Scientist: An aspartate with arginines close by sits on the helical face of our target, excisionase. What happens as we change an antibody Fv modelled against that face?

The target is: MTEVEKTAQQEFDEIYITSSEIGQELGVCRATLVNARRRGLLPDPIIVNGAQIFIWKRDVVRPYLDAWRIMLQARRGELV

The starting Fv, numbered sequentially along each chain, is: VH: EVQLQESGPSLVKPSQTLSLTCSVTGDSITKNFWSWIRKFPGNKLEYMGYIAVDGFTVYHPSLKSRISITRDTSKNQHYLQLSSVTTEDTATYYCANFFGDYWGEGTLVTVSA VL: DIVLTQSPATLSVTPGDSVSLSCRASQSVNNYLHWYQQKSHESPRLLIKYATTRVSGIPSRFSGSGSGTDFTLSINSVETEDFGMYFCQQFYSPQLTFGGGTKLEIK

Here is the predicted structure of the unmutated complex.
Amino acid sequence: MTEVEKTAQQEFDEIYITSSEIGQELGVCRATLVNARRRGLLPDPIIVNGAQIFIWKRDVVRPYLDAWRIMLQARRGELV
Amino acid sequence: EVQLQESGPSLVKPSQTLSLTCSVTGDSITKNFWSWIRKFPGNKLEYMGYIAVDGFTVYHPSLKSRISITRDTSKNQHYLQLSSVTTEDTATYYCANFFGDYWGEGTLVTVSA
Amino acid sequence: DIVLTQSPATLSVTPGDSVSLSCRASQSVNNYLHWYQQKSHESPRLLIKYATTRVSGIPSRFSGSGSGTDFTLSINSVETEDFGMYFCQQFYSPQLTFGGGTKLEIK
Repeated sequence: MTEVEKTAQQEFDEIYITSSEIGQELGVCRATLVNARRRGLLPDPIIVNGAQIFIWKRDVVRPYLDAWRIMLQARRGELV
Repeated sequence: EVQLQESGPSLVKPSQTLSLTCSVTGDSITKNFWSWIRKFPGNKLEYMGYIAVDGFTVYHPSLKSRISITRDTSKNQHYLQLSSVTTEDTATYYCANFFGDYWGEGTLVTVSA
Repeated sequence: DIVLTQSPATLSVTPGDSVSLSCRASQSVNNYLHWYQQKSHESPRLLIKYATTRVSGIPSRFSGSGSGTDFTLSINSVETEDFGMYFCQQFYSPQLTFGGGTKLEIK
């Protein structure tokens, strides 16, 4: 069987993550994500000219997202 | 290139406070999460705790009453304080970033009368 | 806290042998598991991140597999420079933990 060639969208989705997907993953709203970026919890995004969208390379941002997830869990555990 | 270097005393008496400094070069400490790990005699590692970019700390439960991790962004340093030490706290202490990409050289601290 | 159990505690091999090191978690850690190497008098060195992803600059003879509770570090054709301690470490829970380690030594 011939190997299926990836679409440009599939290639993009493998490398990049949007602010919307981050918000869904962590359960945080847009304002929280913007504030987290200002506080240094996320690296600088890639800005798409002419669009109101921020993207990151998954491998660059992943450690930050995992640390942020753990912080949210730790804060929740402390309150319990 | 990010580099970490531990500094502090190599000998501490029981009941005293162990204080160590991690000096970071090649990046700002506000861009990463910073950890302290120790290696006991017998090659066992313990993740002691970490400090997040906003100053939030997470500590190992067995150390929570005695440990403090702080930072000084103007000096690009973060610190470990461990109070009321005993001989069981004898270990090689490492600073590292949260995800383990960057490690200091480690410093042996001996707790002895 | 999540306990990571590494086996065997010691693995004696001849250079050229292929080996597998086990790490078992007391509960699922998904793929939030790293593997480290620590040689004598050196700091730990990250080998494998997220259970399966080899860190840039790490030789291709190192590979990681598994997810959930059972993880394996494989070294294909061990070289003399590979002897030392190997640790797994989870970052699924806020209380990060290390496994007890496996010592890889020359037979």

Colleague: That aspartate is the target's D66. Every structure and effect here is computed, and none is confirmed by experiment. I'll call binder residues heavy or light, so the rest belong to the target. Each design is compared with its parent, the best so far.

Scientist: Take heavy V53F with light F91L. The CDR-H2 valine lies against G40 and L41. The CDR-L3 phenylalanine touches D66 and I70, and makes a backbone hydrogen bond to R69.

Colleague: The pair is predicted to bind more weakly, so the parent stays. Heavy F53 keeps only L41, while light L91 keeps I70 and R69 but loses D66. A ring may be too bulky beside the target's loop, though either replacement could be responsible.

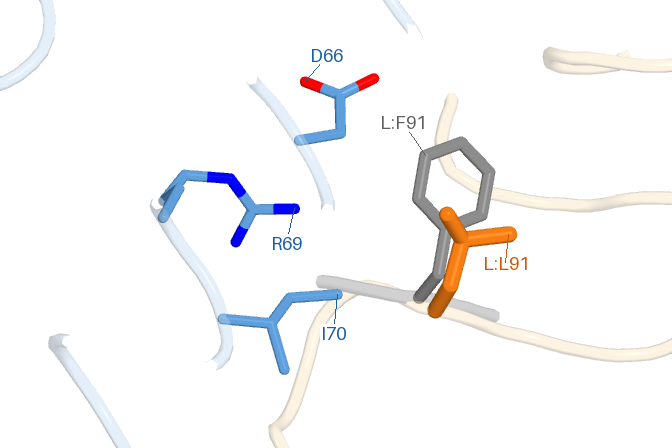
Light F91L near D66, R69 and I70, with the old side chain gray, the new one orange and the target's residues blue. In every panel, a dashed line is a polar contact in that particular model; only those that persist from model to model count as bonds in the text.

Scientist: And heavy V53A with light F91K, starting from those same contacts?

Colleague: That is computed to be favorable and becomes the parent. Heavy A53 retains G40 and L41, and light K91 keeps just the backbone bond to R69. Heavy Y50 gains I70 and a hydrogen bond to the M71 backbone, and heavy D54 reaches L41, though heavy F56 leaves A74. A smaller side chain may let CDR-H2 settle closer, but I can't divide the credit.

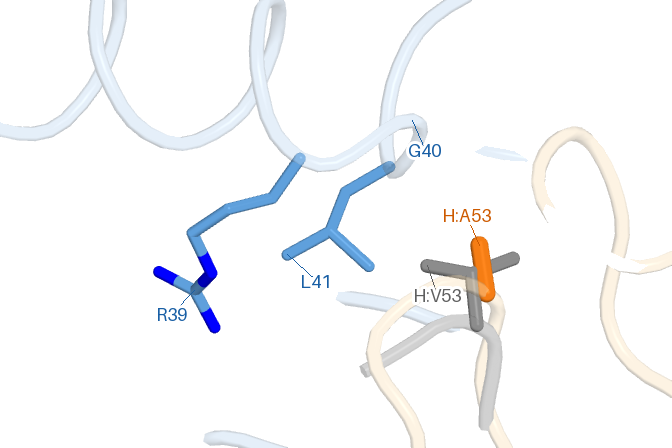
Heavy V53A beside R39, G40 and L41.

Scientist: Light Y92, in CDR-L3, also has a backbone hydrogen bond to R69. What does light Y92L do?

Colleague: It is predicted to bind more tightly, and we carry it forward. The bond survives, as it needs no particular side chain. Light Y32 loses R69, while across the interface heavy N32 and heavy F33 gain Y64. The Fv may sit a little differently, since the local contacts don't explain the gain.

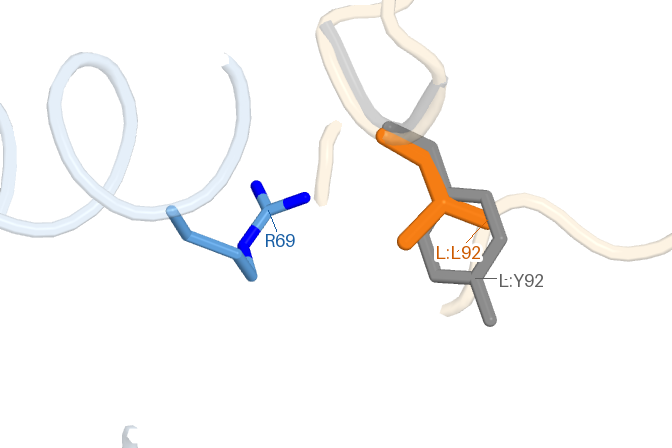
Light Y92L next to R69.

Scientist: Consider heavy Y50K with light L96M. The CDR-H2 tyrosine touches I70 and M71 and hydrogen-bonds to the backbone at A67 and M71. The CDR-L3 leucine touches I70.

Colleague: Together they are computed to be unfavorable. Light M96 still meets I70, but heavy K50 keeps only the bond to A67. Heavy F33 also loses Y64, and heavy F98 loses D66. Lysine probably covers this hydrophobic patch less well than a ring, although the methionine may contribute.

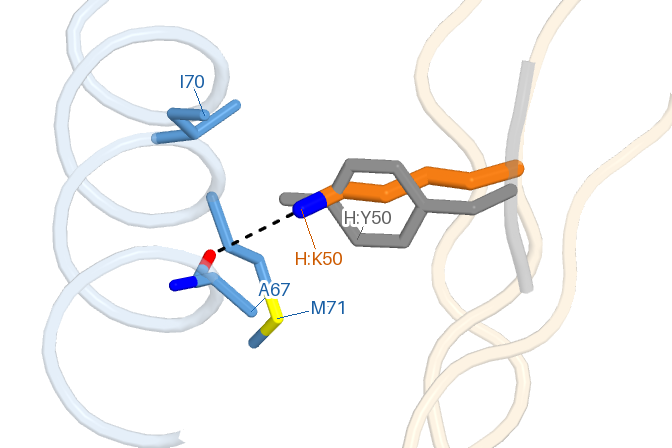
Heavy Y50K with A67, I70 and M71.

Scientist: Heavy F56 in CDR-H2 rests on M71. How about heavy F56Y?

Colleague: Predicted binding is about the same, so we keep the parent. The tyrosine holds M71 and adds R75, and heavy F33 picks up W68. The shared ring seems to be enough.

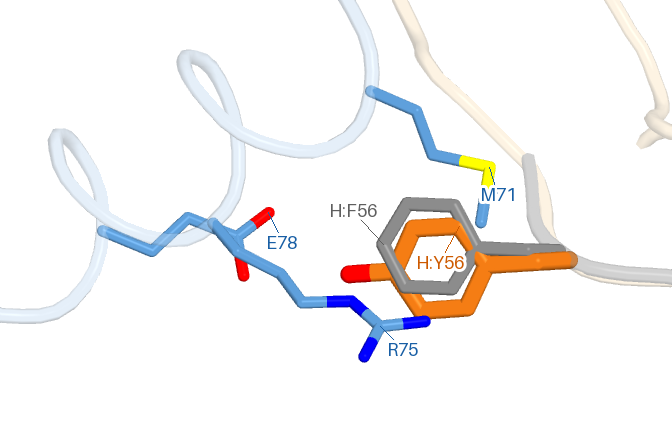
Heavy F56Y near M71, R75 and E78.

Scientist: Light Y50, in CDR-L2, lies against R62 and D66 and hydrogen-bonds to D66. What about light Y50D?

Colleague: That design is predicted to bind more weakly. Those contacts vanish, leaving a negative charge close to D66, and heavy N32 loses Y64. Repulsion and the lost tyrosine contacts are both plausible causes.

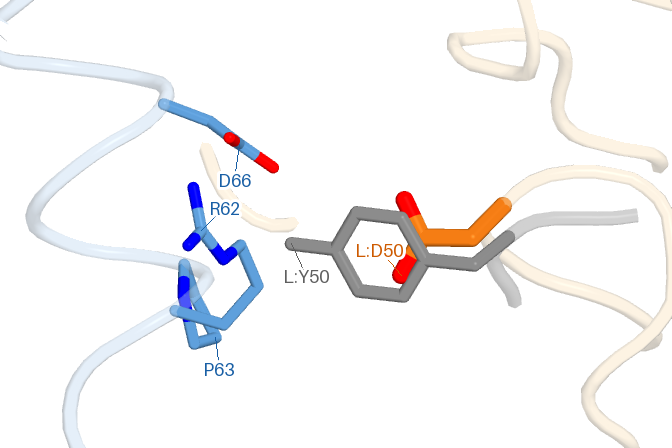
Light Y50D facing R62, P63 and D66.

Scientist: Heavy K31 in CDR-H1 only grazes G40. What comes of heavy K31L?

Colleague: The replacement is computed to be unfavorable. The leucine brushes Y64 instead, and such faint contacts don't explain the loss.

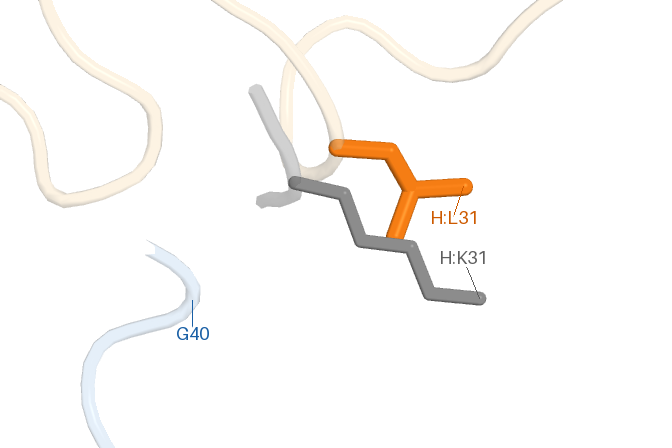
Heavy K31L near G40.

Scientist: Suppose we combine heavy D54E and light S93F. The CDR-H2 aspartate lies against R39 in a salt bridge, and the CDR-L3 serine just skims I70.

Colleague: This one is predicted to bind more weakly. Heavy E54 keeps the salt bridge and touches L41, while light F93 still only skims I70. Heavy F33 gains W68, but heavy V58 loses A74, heavy F98 loses I70 and light P94 loses Q73. Either larger side chain might be nudging the Fv off the helix.

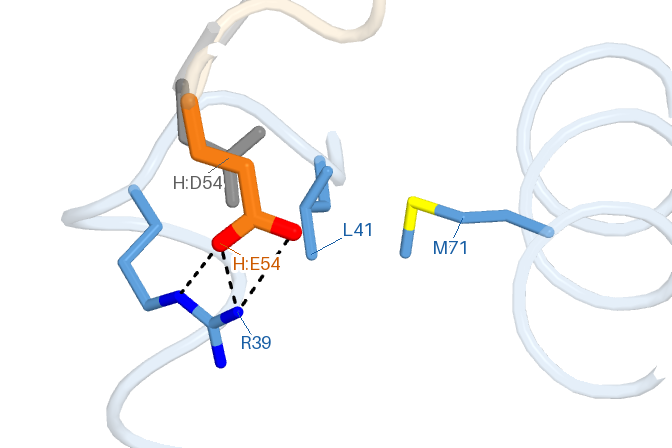
Heavy D54E with R39, L41 and M71.

Scientist: Heavy F33 in CDR-H1 sits among L41, Y64, A67 and M71. What happens with heavy F33E?

Colleague: It is predicted to bind far more weakly. The glutamate makes only glancing contact with L41 and A67. Heavy N32 loses Y64, and heavy Y50 loses its bond to A67. New contacts elsewhere, including a salt bridge from heavy D54 to R75, don't compensate. This hydrophobic hollow probably needs filling, and a charge is costly to bury there.

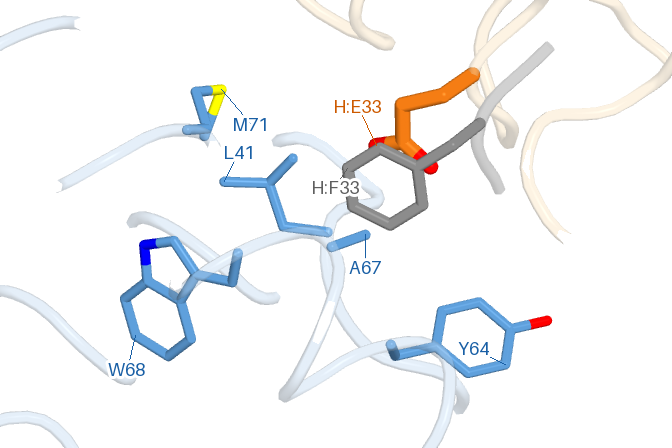
Heavy F33E amid L41, Y64, A67, W68 and M71.

Scientist: What about heavy K31L together with heavy N32G? The lysine grazes G40. The asparagine touches and hydrogen-bonds to Y64, and has a backbone-to-backbone bond with G40.

Colleague: The combination is computed to be favorable, making it the new parent. Heavy G32 gives up Y64 but keeps the G40 bond. Heavy L31 now lies against both G40 and Y64, and heavy F33 gains W68. Since the leucine was unfavorable alone, the glycine seems to matter, perhaps by giving it the room or flexibility to settle in.

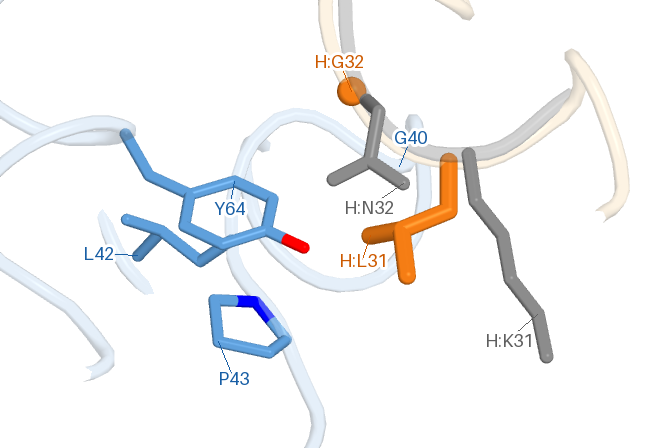
Heavy N32G and K31L beside G40, L42, P43 and Y64.

Scientist: Light Q95 in CDR-L3 has no lasting contact with the target. And light Q95H?

Colleague: The prediction is essentially unchanged, and the parent stands. Histidine makes no lasting contact either, which likely explains it.

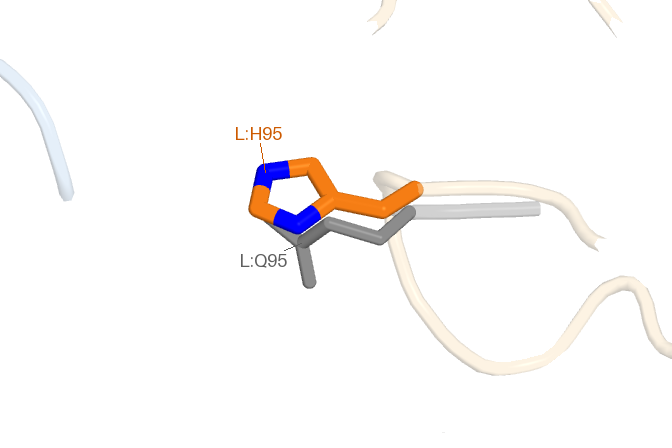
Light Q95H, with no target residue close enough to draw.

Scientist: Take heavy A53G with light Y50F. The alanine touches G40, and the tyrosine has its contacts with R62 and D66, including the hydrogen bond.

Colleague: They are computed to be unfavorable. Heavy G53 only brushes R39, G40 and L41, although heavy D54 gains a backbone bond with R39. Light F50 keeps R62 but loses D66. The missing hydroxyl is a plausible cause, consistent with light Y50D, but so is the missing methyl group.

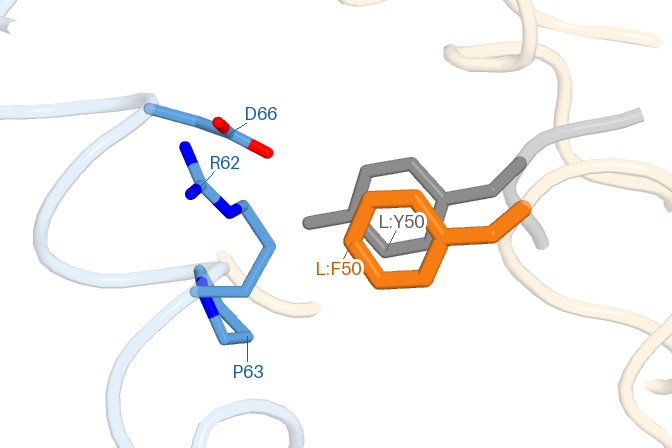
Light Y50F near R62, P63 and D66.

Scientist: How do heavy V58I and light S93G fare? The CDR-H2 valine touches M71, and the serine skims I70.

Colleague: Predicted binding holds level, so neither is kept. Heavy I58 adds I70, and light G93 skims it as before. Heavy Y50 gains contact with A67 but loses I70 and its M71 bond, and heavy F98 also loses I70. The gains and losses may cancel.

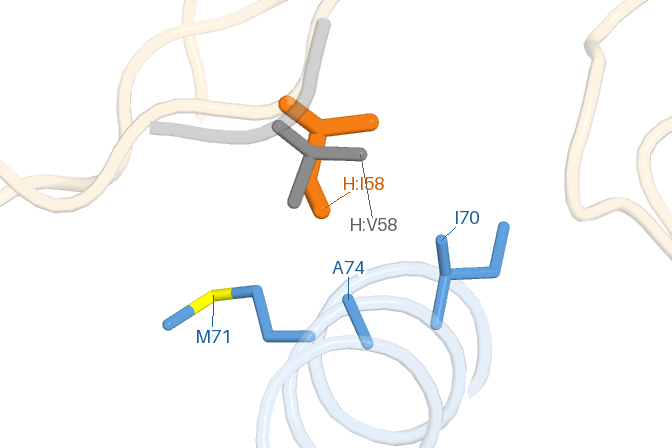
Heavy V58I with I70, M71 and A74.

Scientist: Heavy G32 has its backbone bond to G40. What does heavy G32Y do?

Colleague: It is computed to be strongly unfavorable. The tyrosine finds no stable contact, and the G40 bond goes. Heavy L31 loses G40 and Y64, and heavy F33 loses Y64. A position that accommodates asparagine or glycine apparently has no room for a ring.

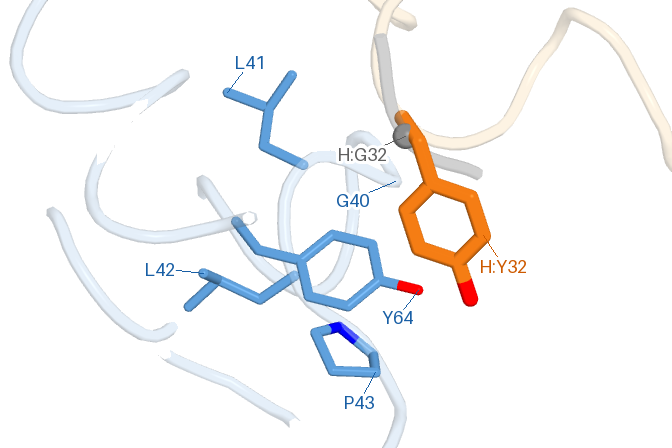
Heavy G32Y by G40, L41, L42, P43 and Y64.

Scientist: Consider heavy F98I with light Y32A. The CDR-H3 phenylalanine covers D66, A67 and I70, and the CDR-L1 tyrosine touches D66.

Colleague: The design is predicted to bind more weakly. Heavy I98 reaches only A67, and light A32 no longer holds the target at all. Both rings probably help cover the helix, but their shares can't be separated.

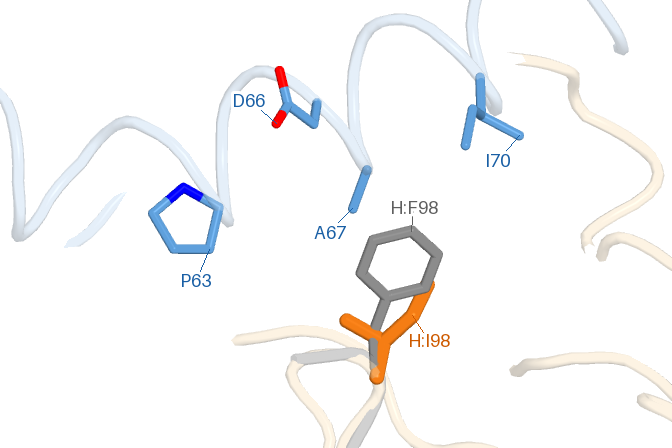
Heavy F98I against P63, D66, A67 and I70.

Scientist: Light L92 makes the backbone bond to R69. What about light L92I?

Colleague: There is no real change in predicted binding, so leucine stays. The bond persists, heavy L31 gains P43 and light P94 gains A74. These similar side chains seem interchangeable here.

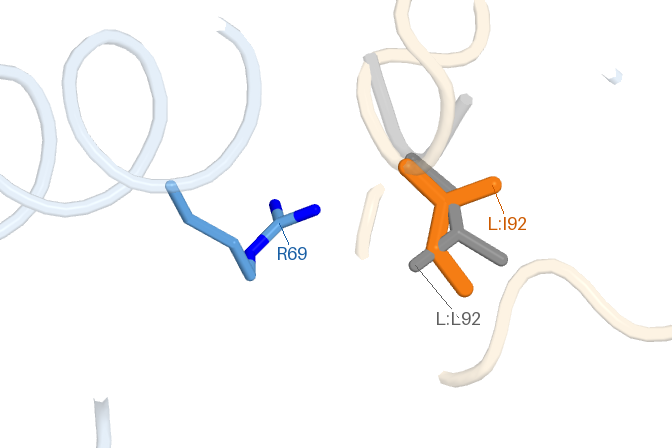
Light L92I beside R69.

Scientist: And heavy V58I alone, where the valine touches M71?

Colleague: It is computed to be neutral and isn't adopted. The isoleucine trades M71 for I70, and heavy L31 gains P43. Apparently either branched side chain will do.

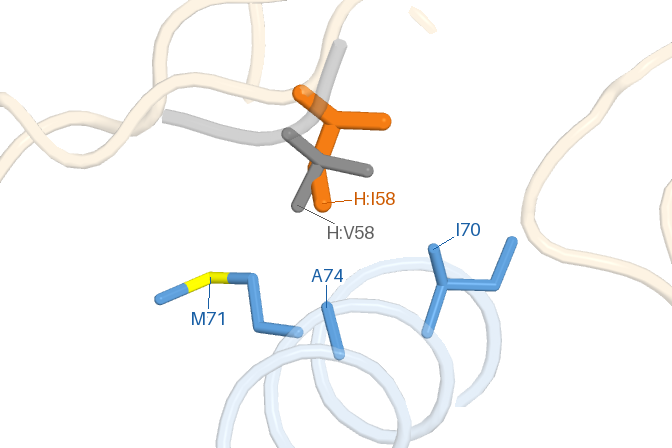
Heavy V58I near I70, M71 and A74.

Scientist: Which design is best overall?

Colleague: The one with heavy K31L, N32G and V53A, plus light F91K and Y92L. It is predicted to bind far more tightly than the start, with a confidently modelled interface.

Its sequence is: VH: EVQLQESGPSLVKPSQTLSLTCSVTGDSITLGFWSWIRKFPGNKLEYMGYIAADGFTVYHPSLKSRISITRDTSKNQHYLQLSSVTTEDTATYYCANFFGDYWGEGTLVTVSA VL: DIVLTQSPATLSVTPGDSVSLSCRASQSVNNYLHWYQQKSHESPRLLIKYATTRVSGIPSRFSGSGSGTDFTLSINSVETEDFGMYFCQQKLSPQLTFGGGTKLEIK

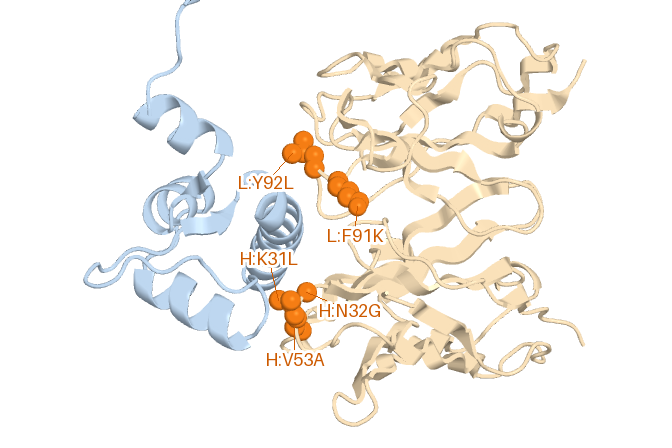
The whole final complex, with the target pale blue, the binder pale orange and side chains that differ from the start as orange spheres.

Scientist: So what does this target want from a binder?

Colleague: The predictions favor a ring at heavy 33, among L41, Y64, A67 and W68. At the G40 loop they favor glycine at heavy 32 for a close backbone bond, with leucine at heavy 31 when that glycine is present. Heavy D54 supplies a salt bridge to R39, and light K91 and L92 hold R69 through backbone bonds. Light 50 suits tyrosine, which can hydrogen-bond to D66.

With less certainty, because the replacements came in pairs, they favor alanine at heavy 53 and rings along the helix at heavy 50, heavy 98 and light 32. Heavy 56 and 58 and light 95 tolerate the replacements tried. The main things they argue against are a bulky ring at heavy 32, a carboxylate in the hydrophobic hollow at heavy 33, and a negative charge facing D66.